The target is a DUF3969 family protein from Rodentolepis nana.

Target sequence: MEKTIITEDNGVVLLKDEHLIHFSLFQFYPNITEDPFVMDTVSKASMLALCEWIDYRDINRMINRVGEFEKDFLDAHRSEFADLMDAAETLGFQAFLDVYNSLL

Starting antibody Fv, with each chain numbered sequentially: VH: QVQLVQSGAELKKPGASVKLSCKASGYTRTDQEMSWVKQATGQGLEWIGEIVRFISKTYYNEKFKGRATLTADKSTSTAYMELRSLRSEDSAVYFCARIDFVEYDVIWGTGTTVTVSS VL: DIQMTQSPSSLSASVGDRVTITCKASDHIDKYLAWYQQKPGQAPRLLISGASNLVTGVPSRFSGSGTGKDYTLTISSLQPEDFATYYCQQYKEFPKTFGGGTKVEIK

Structure prediction before any mutation:
Amino acid sequence: MEKTIITEDNGVVLLKDEHLIHFSLFQFYPNITEDPFVMDTVSKASMLALCEWIDYRDINRMINRVGEFEKDFLDAHRSEFADLMDAAETLGFQAFLDVYNSLL
Amino acid sequence: QVQLVQSGAELKKPGASVKLSCKASGYTRTDQEMSWVKQATGQGLEWIGEIVRFISKTYYNEKFKGRATLTADKSTSTAYMELRSLRSEDSAVYFCARIDFVEYDVIWGTGTTVTVSS
Amino acid sequence: DIQMTQSPSSLSASVGDRVTITCKASDHIDKYLAWYQQKPGQAPRLLISGASNLVTGVPSRFSGSGTGKDYTLTISSLQPEDFATYYCQQYKEFPKTFGGGTKVEIK
């Protein structure tokens, strides 16, 4: 399943099942079926960065480098990390928040 | 830790209107929705409606549609429920509730008692 | 609208008893079901979401199960603080609807 998101800055992001399962917001609202799904509280850049985190964390888990990836991601996105934490909270991305609440 | 602080008790006559408030304190940026629930004395819970701000939509139970209006003020982190053309059967405690998407929980206000009597 | 039929409407039980409460939906709700506990004079408290997902901080003696239209809340060993009214709520479709409640009383 895929879901097209219109972001707060009018960007377009395509979310796949492997991304959607991480965002509890979609778990609590199965009855909102609009396509595209308008989300005026998260930027395109933040959404894409969170998807990148999901994609690469799974790869790094397979090669046993999860802790290193998590720190590298923080360093790579440090200047906008407050925005990423805001986006993660909005989407209900508990896994992301668990990691970075403990590192920050 | 978010708390939902609800406005004080209301005594109204039939035909009047009431506007109840629900303010989030201890803020989180997840002020993305608010639901409202009625409970008459000694009765069960009844969903009134829900303002879902992240898609700019408001949903109502048809039993209250036309009499209930849900609004929110983002600058004050306050949601409102206005109920018009009050009847004696509208006497109840009215709760606001918010989903905590991070903790997979629901935060409830303490409730506002509305009494409608002649 | 999806109606939730909750049973029993009340029950009496002793501390240590196993308690089972059921909710039947008028249409399939795909596990989009919550269980709430409410004590007199208090707001409801979420116990379980998604039919079986226990909220952090809720004792493990509470469990939920079910699929399709039929759902169950189980308290494996009733404690004094568990005497309350329990409600199910479906959130598969708008309007969200509650069951009629089950009052659990001390025997």
């Amino acid at each position: 399943m895929e879901k097209t998101i219109i972001t707060e800055d009018n960007g377009v992001v395509l979310l796949k099942d492997e991304h959607l399962i991480h965002f509890s917001l979609f778990q609590f609202y199965p009855n909102i079926t609009e396509d595209p799904f308008v989300m005026d509280t998260v930027s395109k850049a933040s959404m894409l960065a969170l998807c990148e985190w999901i994609d690469y964390r799974d790869i790094n888990r397979m090669i046993n480098r999860v802790g290193e990836f998590e720190k590298d991601f923080l360093d790579a996105h440090r200047s906008e990390f407050a925005d990423l934490m805001d986006a993660a909270e909005t989407l209900g991305f508990q896994a992301f928040l668990d990691v970075y609440n403990s590192l920050l | 830790q978010v708390q939902l602080v609800q406005s004080g008790a209301e005594l109204k006559k039939p035909g009047a209107s009431v506007k109840l408030s629900c303010k989030a304190s201890g803020y989180t940026r997840t002020d993305q929705e608010m639901s409202w629930v009625k409970q008459a004395t000694g009765q069960g819970l009844e969903w009134i409606g829900e303002i879902v701000r992240f898609i700019s939509k408001t949903y109502y139970n048809e039993k209250f549609k036309g009499r209930a209006t849900l609004t929110a003020d983002k600058s004050t982190s306050t949601a409102y429920m206005e109920l018009r053309s009050l009847r004696s059967e509208d006497s109840a405690v009215y709760f606001c509730a918010r989903i905590d998407f991070v903790e997979y929980d629901v935060i409830w206000g303490t409730g506002t008692t509305v009494t409608v009597s002649s | 609208d999806i109606q939730m039929t909750q049973s029993p409407s009340s029950l009496s039980a002793s501390v240590g008893d196993r308690v089972t409460i059921t909710c039947k939906a008028s249409d399939h709700i795909d596990k989009y079901l919550a269980w709430y506990q409410q004590k007199p004079g208090q707001a409801p408290r979420l116990l379980i979401s998604g039919a079986s997902n226990l909220v952090t901080g809720v004792p493990s003696r509470f469990s939920g199960s079910g699929t399709g239209k039929d759902y169950t809340l189980t308290i494996s060993s009733l404690q004094p603080e568990d005497f309350a009214t329990y409600y199910c709520q479906q959130y598969k479709e708008f309007p969200k609807t509650f069951g009629g409640g089950t009052k659990v009383e001390i025997k």

All structures and binding effects described here are predicted by computer, and none has been measured in an experiment.

## Candidate 1: heavy 31 and 55

Changing heavy aspartate 31 to histidine in CDR-H1 and heavy isoleucine 55 to asparagine in CDR-H2 is expected to help greatly. Position 31 has no steady target contact before or after. Ile55 lies against target Ile32 and Phe37, whereas Asn55 meets target Val38, and its neighbours Phe54 and Ser56 gain hydrogen bonds to target Asp40. Heavy Tyr27 also gains one to target Glu89. A better seated CDR-H2 may explain the gain, though neither substitution is tested alone. Both are carried forward.

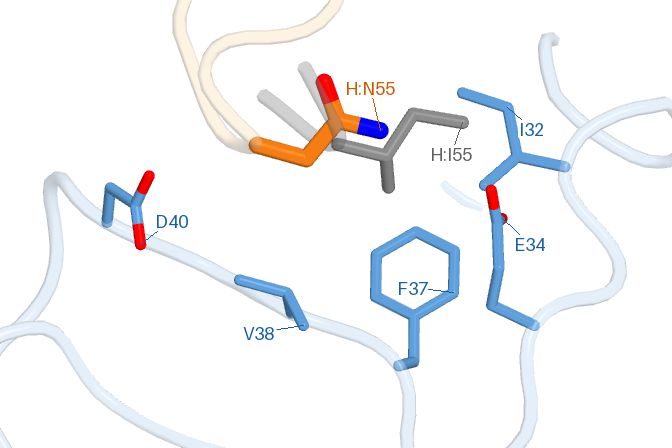
Heavy isoleucine 55 (gray) to asparagine (orange), with target Ile32, Phe37, Val38 and Asp40 in blue. Only one of the repeated predictions is pictured each time, with dashes for its possible hydrogen bonds; the text follows the consensus of the predictions, so the two can differ.

## Candidate 2: light 32

With light tyrosine 32 changed to threonine in CDR-L1, the candidate underperforms the best design so far in silico. Both side chains touch target Pro30, so the contacts offer little explanation. An aromatic ring may cover proline better than a small threonine can. Tyrosine stays.

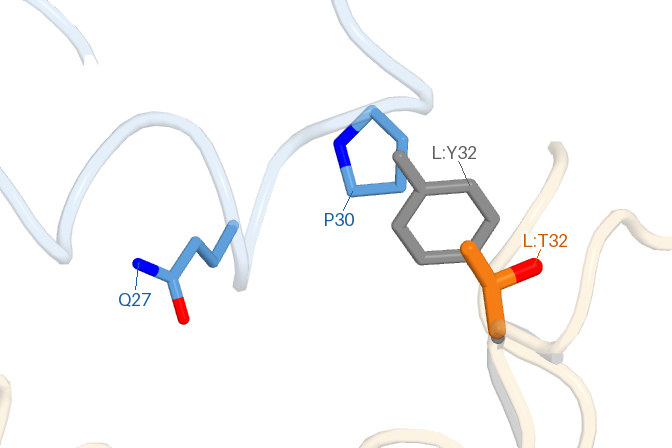
Light tyrosine 32 to threonine, beside target Gln27 and Pro30.

## Candidate 3: heavy 54 and 101

Heavy phenylalanine 54 to glycine in CDR-H2, paired with heavy phenylalanine 101 to leucine in CDR-H3, is expected to hurt badly. Gly54 keeps the backbone hydrogen bond to target Asp40 but loses the ring's contacts with target Leu25, Tyr29, Ile32, Phe37 and Met39. Leu101 trades target Tyr29 for Gly92. Uncovering the hydrophobic patch at position 54 seems the likelier cause, and the pair is dropped.

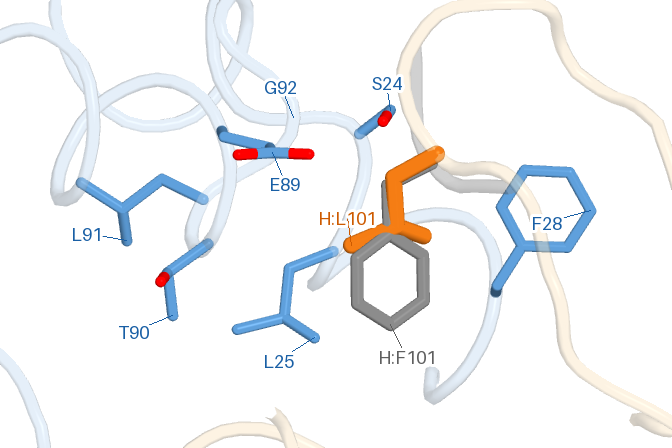
Heavy phenylalanine 101 to leucine, near target Ser24, Leu25, Phe28 and Gly92.

## Candidate 4: heavy 27

Heavy tyrosine 27 to histidine in CDR-H1 is expected to make little difference. Tyrosine touches and hydrogen bonds to target Glu89, while the shorter histidine makes no lasting contact. That bond therefore appears to contribute little. The substitution is not kept.

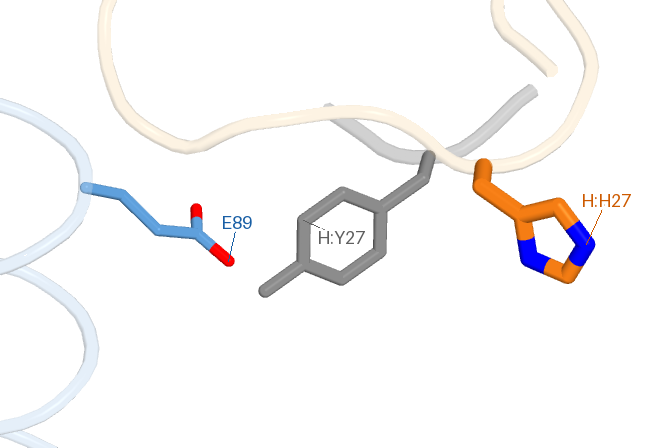
Heavy tyrosine 27 to histidine, with target Glu89.

## Candidate 5: heavy 101

On its own, heavy phenylalanine 101 to leucine outperforms the best design so far in silico. Leucine preserves the backbone hydrogen bond to target Ser24 and the packing against Leu25 and Phe28, while exchanging target Tyr29 for Gly92. Heavy Val102 gains a backbone hydrogen bond to target Gln94, and light Ser49 reaches target Phe28.

A smaller hydrophobic side chain may let CDR-H3 settle more comfortably. Leu101 is carried forward, and its result points to Gly54 as the problem in candidate 3.

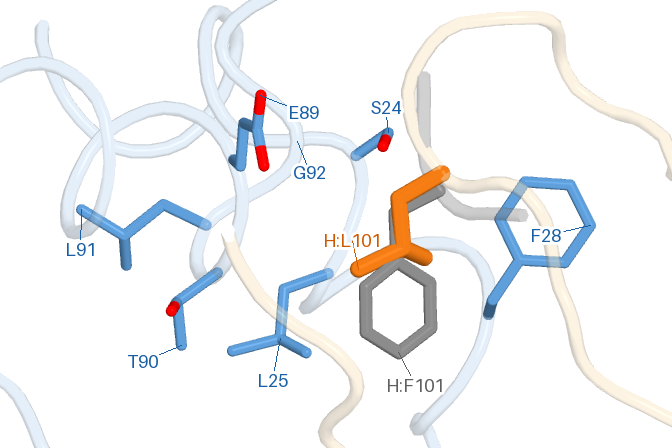
Heavy phenylalanine 101 to leucine, among target Ser24, Leu25, Phe28 and Gly92.

## Candidate 6: heavy 29 and 104

Combining heavy arginine 29 to phenylalanine in CDR-H1 with heavy tyrosine 104 to glutamate in CDR-H3 leaves performance in silico about level. Phe29 loses the arginine's contact with target Glu89, while Glu104 rests against target Ser24 and Phe28 as tyrosine does. The substitutions could each be neutral or could cancel out. The best design so far is unchanged.

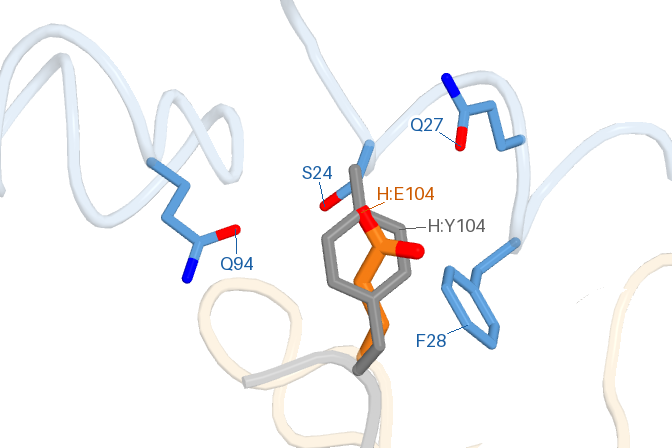
Heavy tyrosine 104 to glutamate, near target Ser24, Gln27, Phe28 and Gln94.

## Candidate 7: heavy 54

Heavy phenylalanine 54 to isoleucine underperforms by a wide margin in silico. Isoleucine retains target Leu25, Phe37 and the backbone bond to Asp40, but touches Met39 and Thr90 in place of Tyr29 and Ile32. Hydrophobicity alone seems insufficient here, probably because it takes a broad ring to span the patch. Phe54 stays.

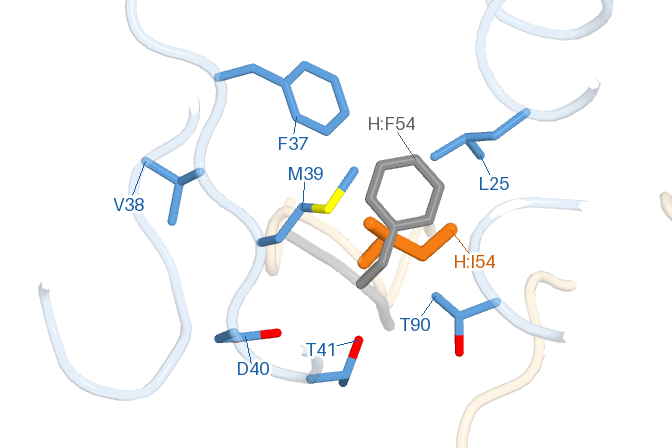
Heavy phenylalanine 54 to isoleucine, with target Leu25, Phe37, Met39, Asp40 and Thr90.

## Candidate 8: heavy 33 and light 92

Together, heavy glutamate 33 to proline in CDR-H1 and light lysine 92 to tyrosine in CDR-L3 are expected to hurt. Position 33 still meets target Tyr29, and position 92 only grazes target Pro30 and Asn31 either way. Elsewhere, heavy Tyr59 loses its hydrogen bond to target Glu34, and heavy Ile99 leaves target Phe28. Proline's rigid backbone might disturb nearby loops, but its effect is not isolated. The pair is set aside.

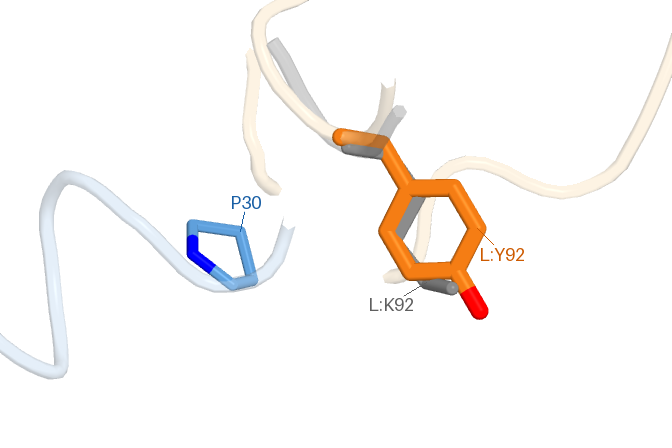
Light lysine 92 to tyrosine, beside target Pro30.

## Candidate 9: heavy 55 and 101, light 94

This candidate changes heavy asparagine 55 to serine, heavy leucine 101 to phenylalanine and, in CDR-L3, light phenylalanine 94 to alanine. It underperforms severely in silico and is discarded. Beforehand, Asn55 touches target Val38, Leu101 sits against target Leu25 and Phe28, and Phe94 covers target Asn31 and Ile32. The variant cannot be placed reliably on the target, so its contacts are unknown.

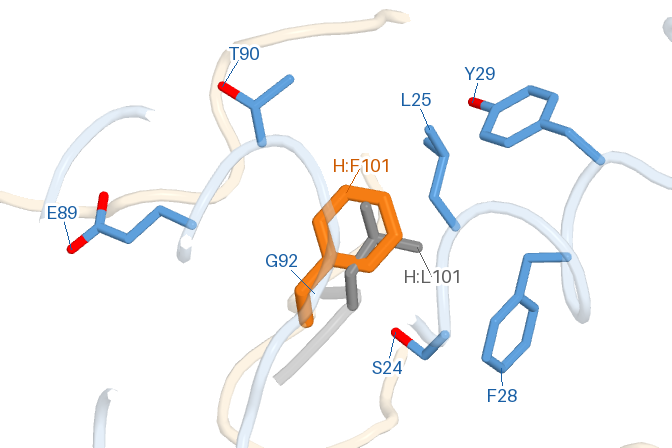
Heavy leucine 101 to phenylalanine, overlaid on the earlier design's pose near target Leu25, Phe28 and Tyr29.

## Candidate 10: heavy 50, 54 and 56

In CDR-H2, changing heavy glutamate 50 to leucine, phenylalanine 54 to valine and serine 56 to leucine is expected to hurt greatly. The substitutions remove the ring at 54 and replace residues that hydrogen bond to target Tyr29 (Glu50) and target Asp40 (Ser56). No dependable model of the complex emerges. The result fits the earlier losses at position 54 without proving that cause, and none is kept.

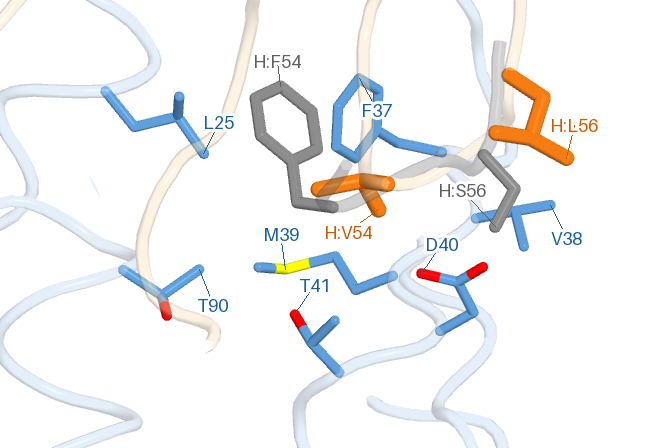
Heavy phenylalanine 54 to valine and serine 56 to leucine, near target Leu25, Phe37 and Asp40.

## Candidate 11: heavy 33 and 99

A candidate carrying heavy glutamate 33 to phenylalanine and, in CDR-H3, heavy isoleucine 99 to valine underperforms sharply in silico. Phe33 keeps target Tyr29 and adds Leu25, while Val99 keeps target Phe28 and Tyr29. Heavy Phe54, however, loses target Tyr29. The new ring may crowd it, or the shorter valine may pack more loosely. Both are dropped.

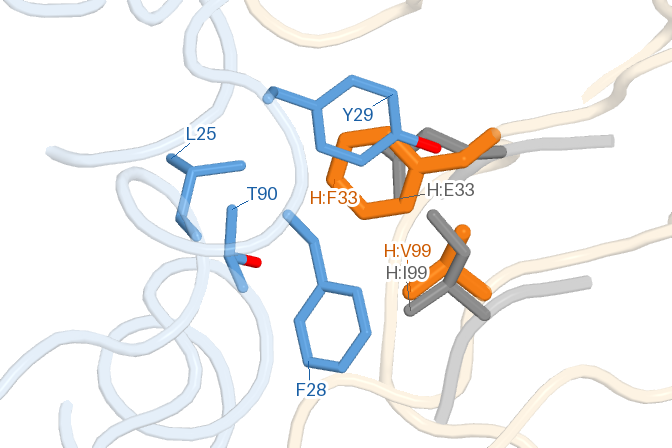
Heavy isoleucine 99 to valine and glutamate 33 to phenylalanine, with target Leu25, Phe28 and Tyr29.

## Candidate 12: heavy 32 and 57, light 92

Heavy glutamine 32 to asparagine in CDR-H1, heavy lysine 57 to alanine in CDR-H2 and light lysine 92 to tyrosine are jointly expected to hurt badly. Asn32 no longer reaches target Thr90, and Ala57 gives up a salt bridge to target Glu34. Heavy Tyr59 also loses target Ile32 and Glu34. These losses plausibly outweigh the closer contact of Tyr92 with target Asn31. The set is rejected.

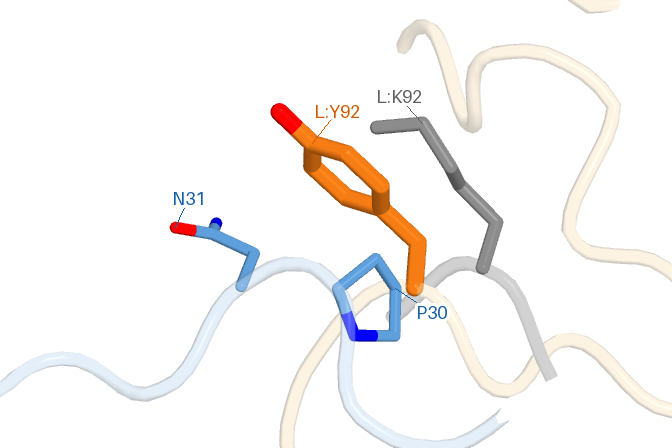
Light lysine 92 to tyrosine, next to target Pro30 and Asn31.

## Candidate 13: heavy 56 and 104, light 92

This candidate changes heavy serine 56 to lysine, heavy tyrosine 104 to glutamate and light lysine 92 to tyrosine. It outperforms the best design so far in silico. Lys56 replaces a hydrogen bond to target Asp40 with packing along Asp40 and Thr41, Glu104 retains target Ser24 and Phe28, and Tyr92 forms a backbone-to-backbone hydrogen bond with target Asn31. Heavy Arg53 gains a salt bridge to target Asp86, and heavy Glu33 takes over from Glu50 in bonding to target Tyr29.

Glu104 and Tyr92 have each appeared in candidates that bring no gain, so a positive lysine near acidic Asp40 is a tempting explanation, but no variant isolates it. All three are carried forward.

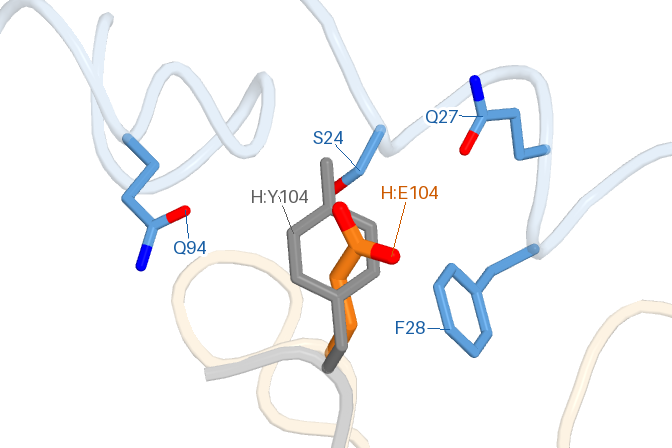
Heavy tyrosine 104 to glutamate, with target Ser24, Gln27, Phe28 and Gln94.

## Candidate 14: heavy 29

Taken alone, heavy arginine 29 to phenylalanine is expected to hurt. Arginine now lies along target Met85, Asp86 and Glu89 and forms a salt bridge with Glu89, which the uncharged ring only brushes. The level result of candidate 6 may reflect arginine's smaller role in that design, or compensation by Glu104. Arg29 stays.

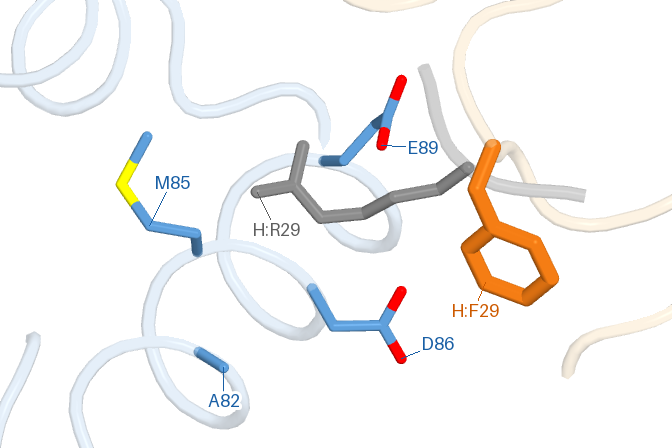
Heavy arginine 29 to phenylalanine, facing target Met85, Asp86 and Glu89.

## Candidate 15: light 94

In silico, light phenylalanine 94 to tryptophan underperforms the best design so far. The larger ring contacts target Pro30 instead of Asn31 and Ile32, and heavy Val52, Phe54 and Tyr59 all lose target Ile32 as well. The extra bulk seems to disrupt a cluster that both chains build around that residue. Phe94 is retained.

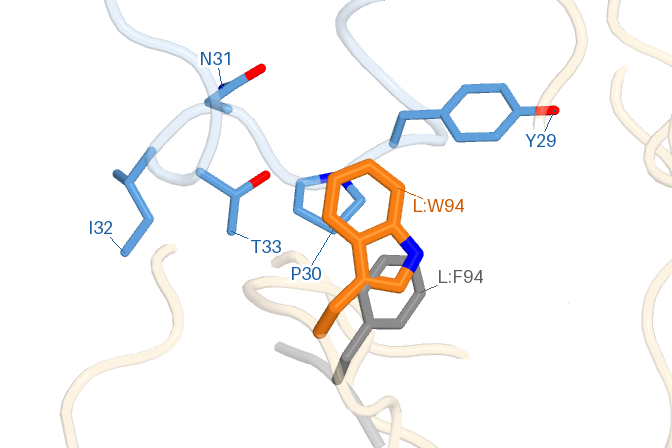
Light phenylalanine 94 to tryptophan, near target Pro30, Asn31 and Ile32.

## Candidate 16: heavy 101

Returning heavy leucine 101 to phenylalanine is expected to hurt. The ring keeps target Ser24, Leu25 and Phe28 and adds Tyr29, but heavy Arg29 loses target Met85 and Asp86. As in candidate 5, leucine is favored, perhaps because the ring shifts the fit elsewhere. Leu101 stays.

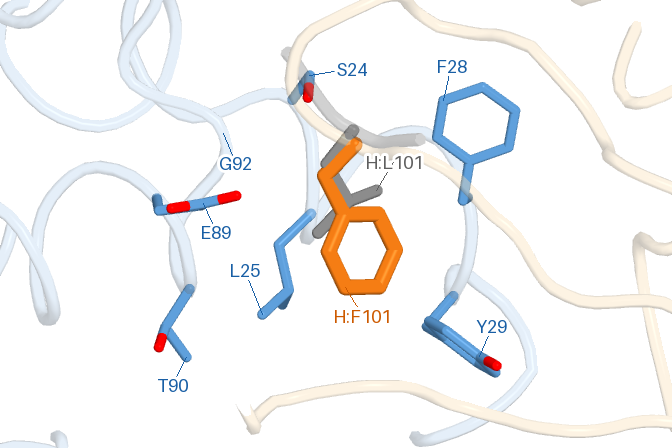
Heavy leucine 101 to phenylalanine, among target Ser24, Leu25, Phe28 and Tyr29.

## Candidate 17: heavy 53

With heavy arginine 53 changed to tyrosine in CDR-H2, the candidate underperforms heavily in silico. Arginine forms salt bridges with target Asp86 and Glu89 and a hydrogen bond with Thr90. Tyrosine loses these and merely skims target Thr41, suggesting that this acidic helix needs a long, positive partner. Arg53 is retained.

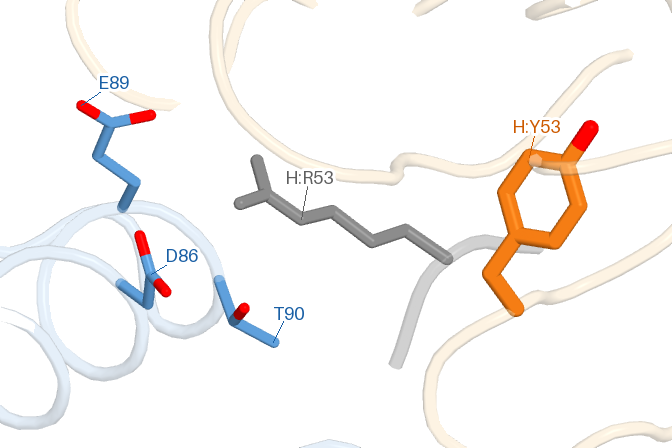
Heavy arginine 53 to tyrosine, facing target Asp86, Glu89 and Thr90.

## Candidate 18: heavy 53 and 59, light 94

Heavy arginine 53 to glutamate and tyrosine 59 to aspartate in CDR-H2, with light phenylalanine 94 to leucine, are expected to hurt greatly. The variant's position on the target is too uncertain to assign contacts. In the earlier pose, Glu53 would face like charges at target Asp86 and Glu89, and target Ile32 would lose the rings of heavy Tyr59 and light Phe94. Either could contribute, and the set is discarded.

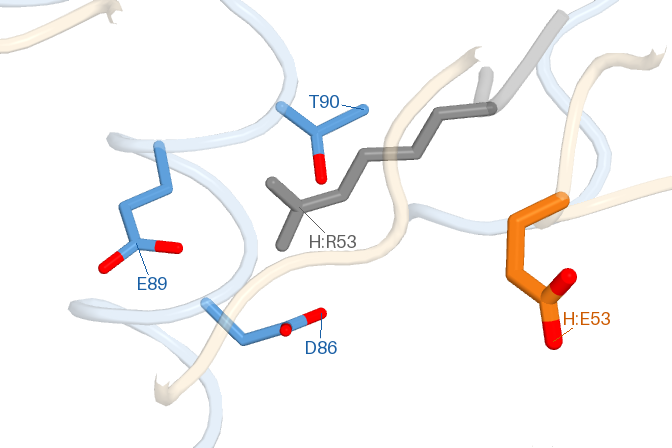
Heavy arginine 53 to glutamate, overlaid on the earlier design's pose near target Asp86, Glu89 and Thr90.

## The resulting design

Candidate 13 is the best overall and far outperforms the start in silico. It carries heavy His31, Asn55, Lys56, Leu101 and Glu104, plus light Tyr92, and its interface is predicted with confidence.

Final sequence: VH: QVQLVQSGAELKKPGASVKLSCKASGYTRTHQEMSWVKQATGQGLEWIGEIVRFNKKTYYNEKFKGRATLTADKSTSTAYMELRSLRSEDSAVYFCARIDLVEEDVIWGTGTTVTVSS VL: DIQMTQSPSSLSASVGDRVTITCKASDHIDKYLAWYQQKPGQAPRLLISGASNLVTGVPSRFSGSGTGKDYTLTISSLQPEDFATYYCQQYYEFPKTFGGGTKVEIK

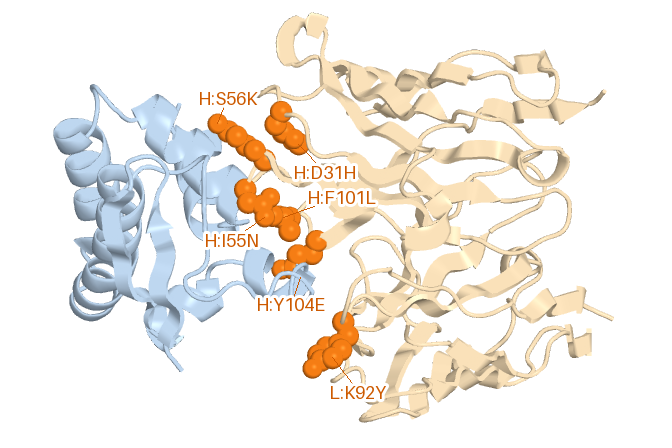
The final complex, with the target pale blue, the binder pale orange and side chains that differ from the start as orange spheres.

## What this target wants

The predictions favor a closely fitted hydrophobic centre. Heavy 54 does best as phenylalanine, spanning target Leu25, Tyr29, Ile32, Phe37 and Met39 while its backbone bonds to Asp40 and Thr41. Heavy 101 prefers leucine to phenylalanine against target Leu25 and Phe28. On the light chain, tyrosine at 32 suits target Pro30, and phenylalanine at 94 suits target Asn31 and Ile32.

Around that centre, the predictions favor long, positive side chains facing the target's acids. The evidence is clearest for heavy Arg53 and Arg29 near target Asp86 and Glu89. Heavy Lys57 at target Glu34 and heavy Lys56 at target Asp40 fit the pattern, but are tested only in combinations, as are heavy His31, Asn55 and Glu104 and light Tyr92.

The changes to avoid, on these predictions, are shrinking heavy 54 or light 32, enlarging heavy 101 or light 94, and removing the positive charges that face the acidic helix. Proline or phenylalanine at heavy 33 also deserves caution, although neither is tested alone.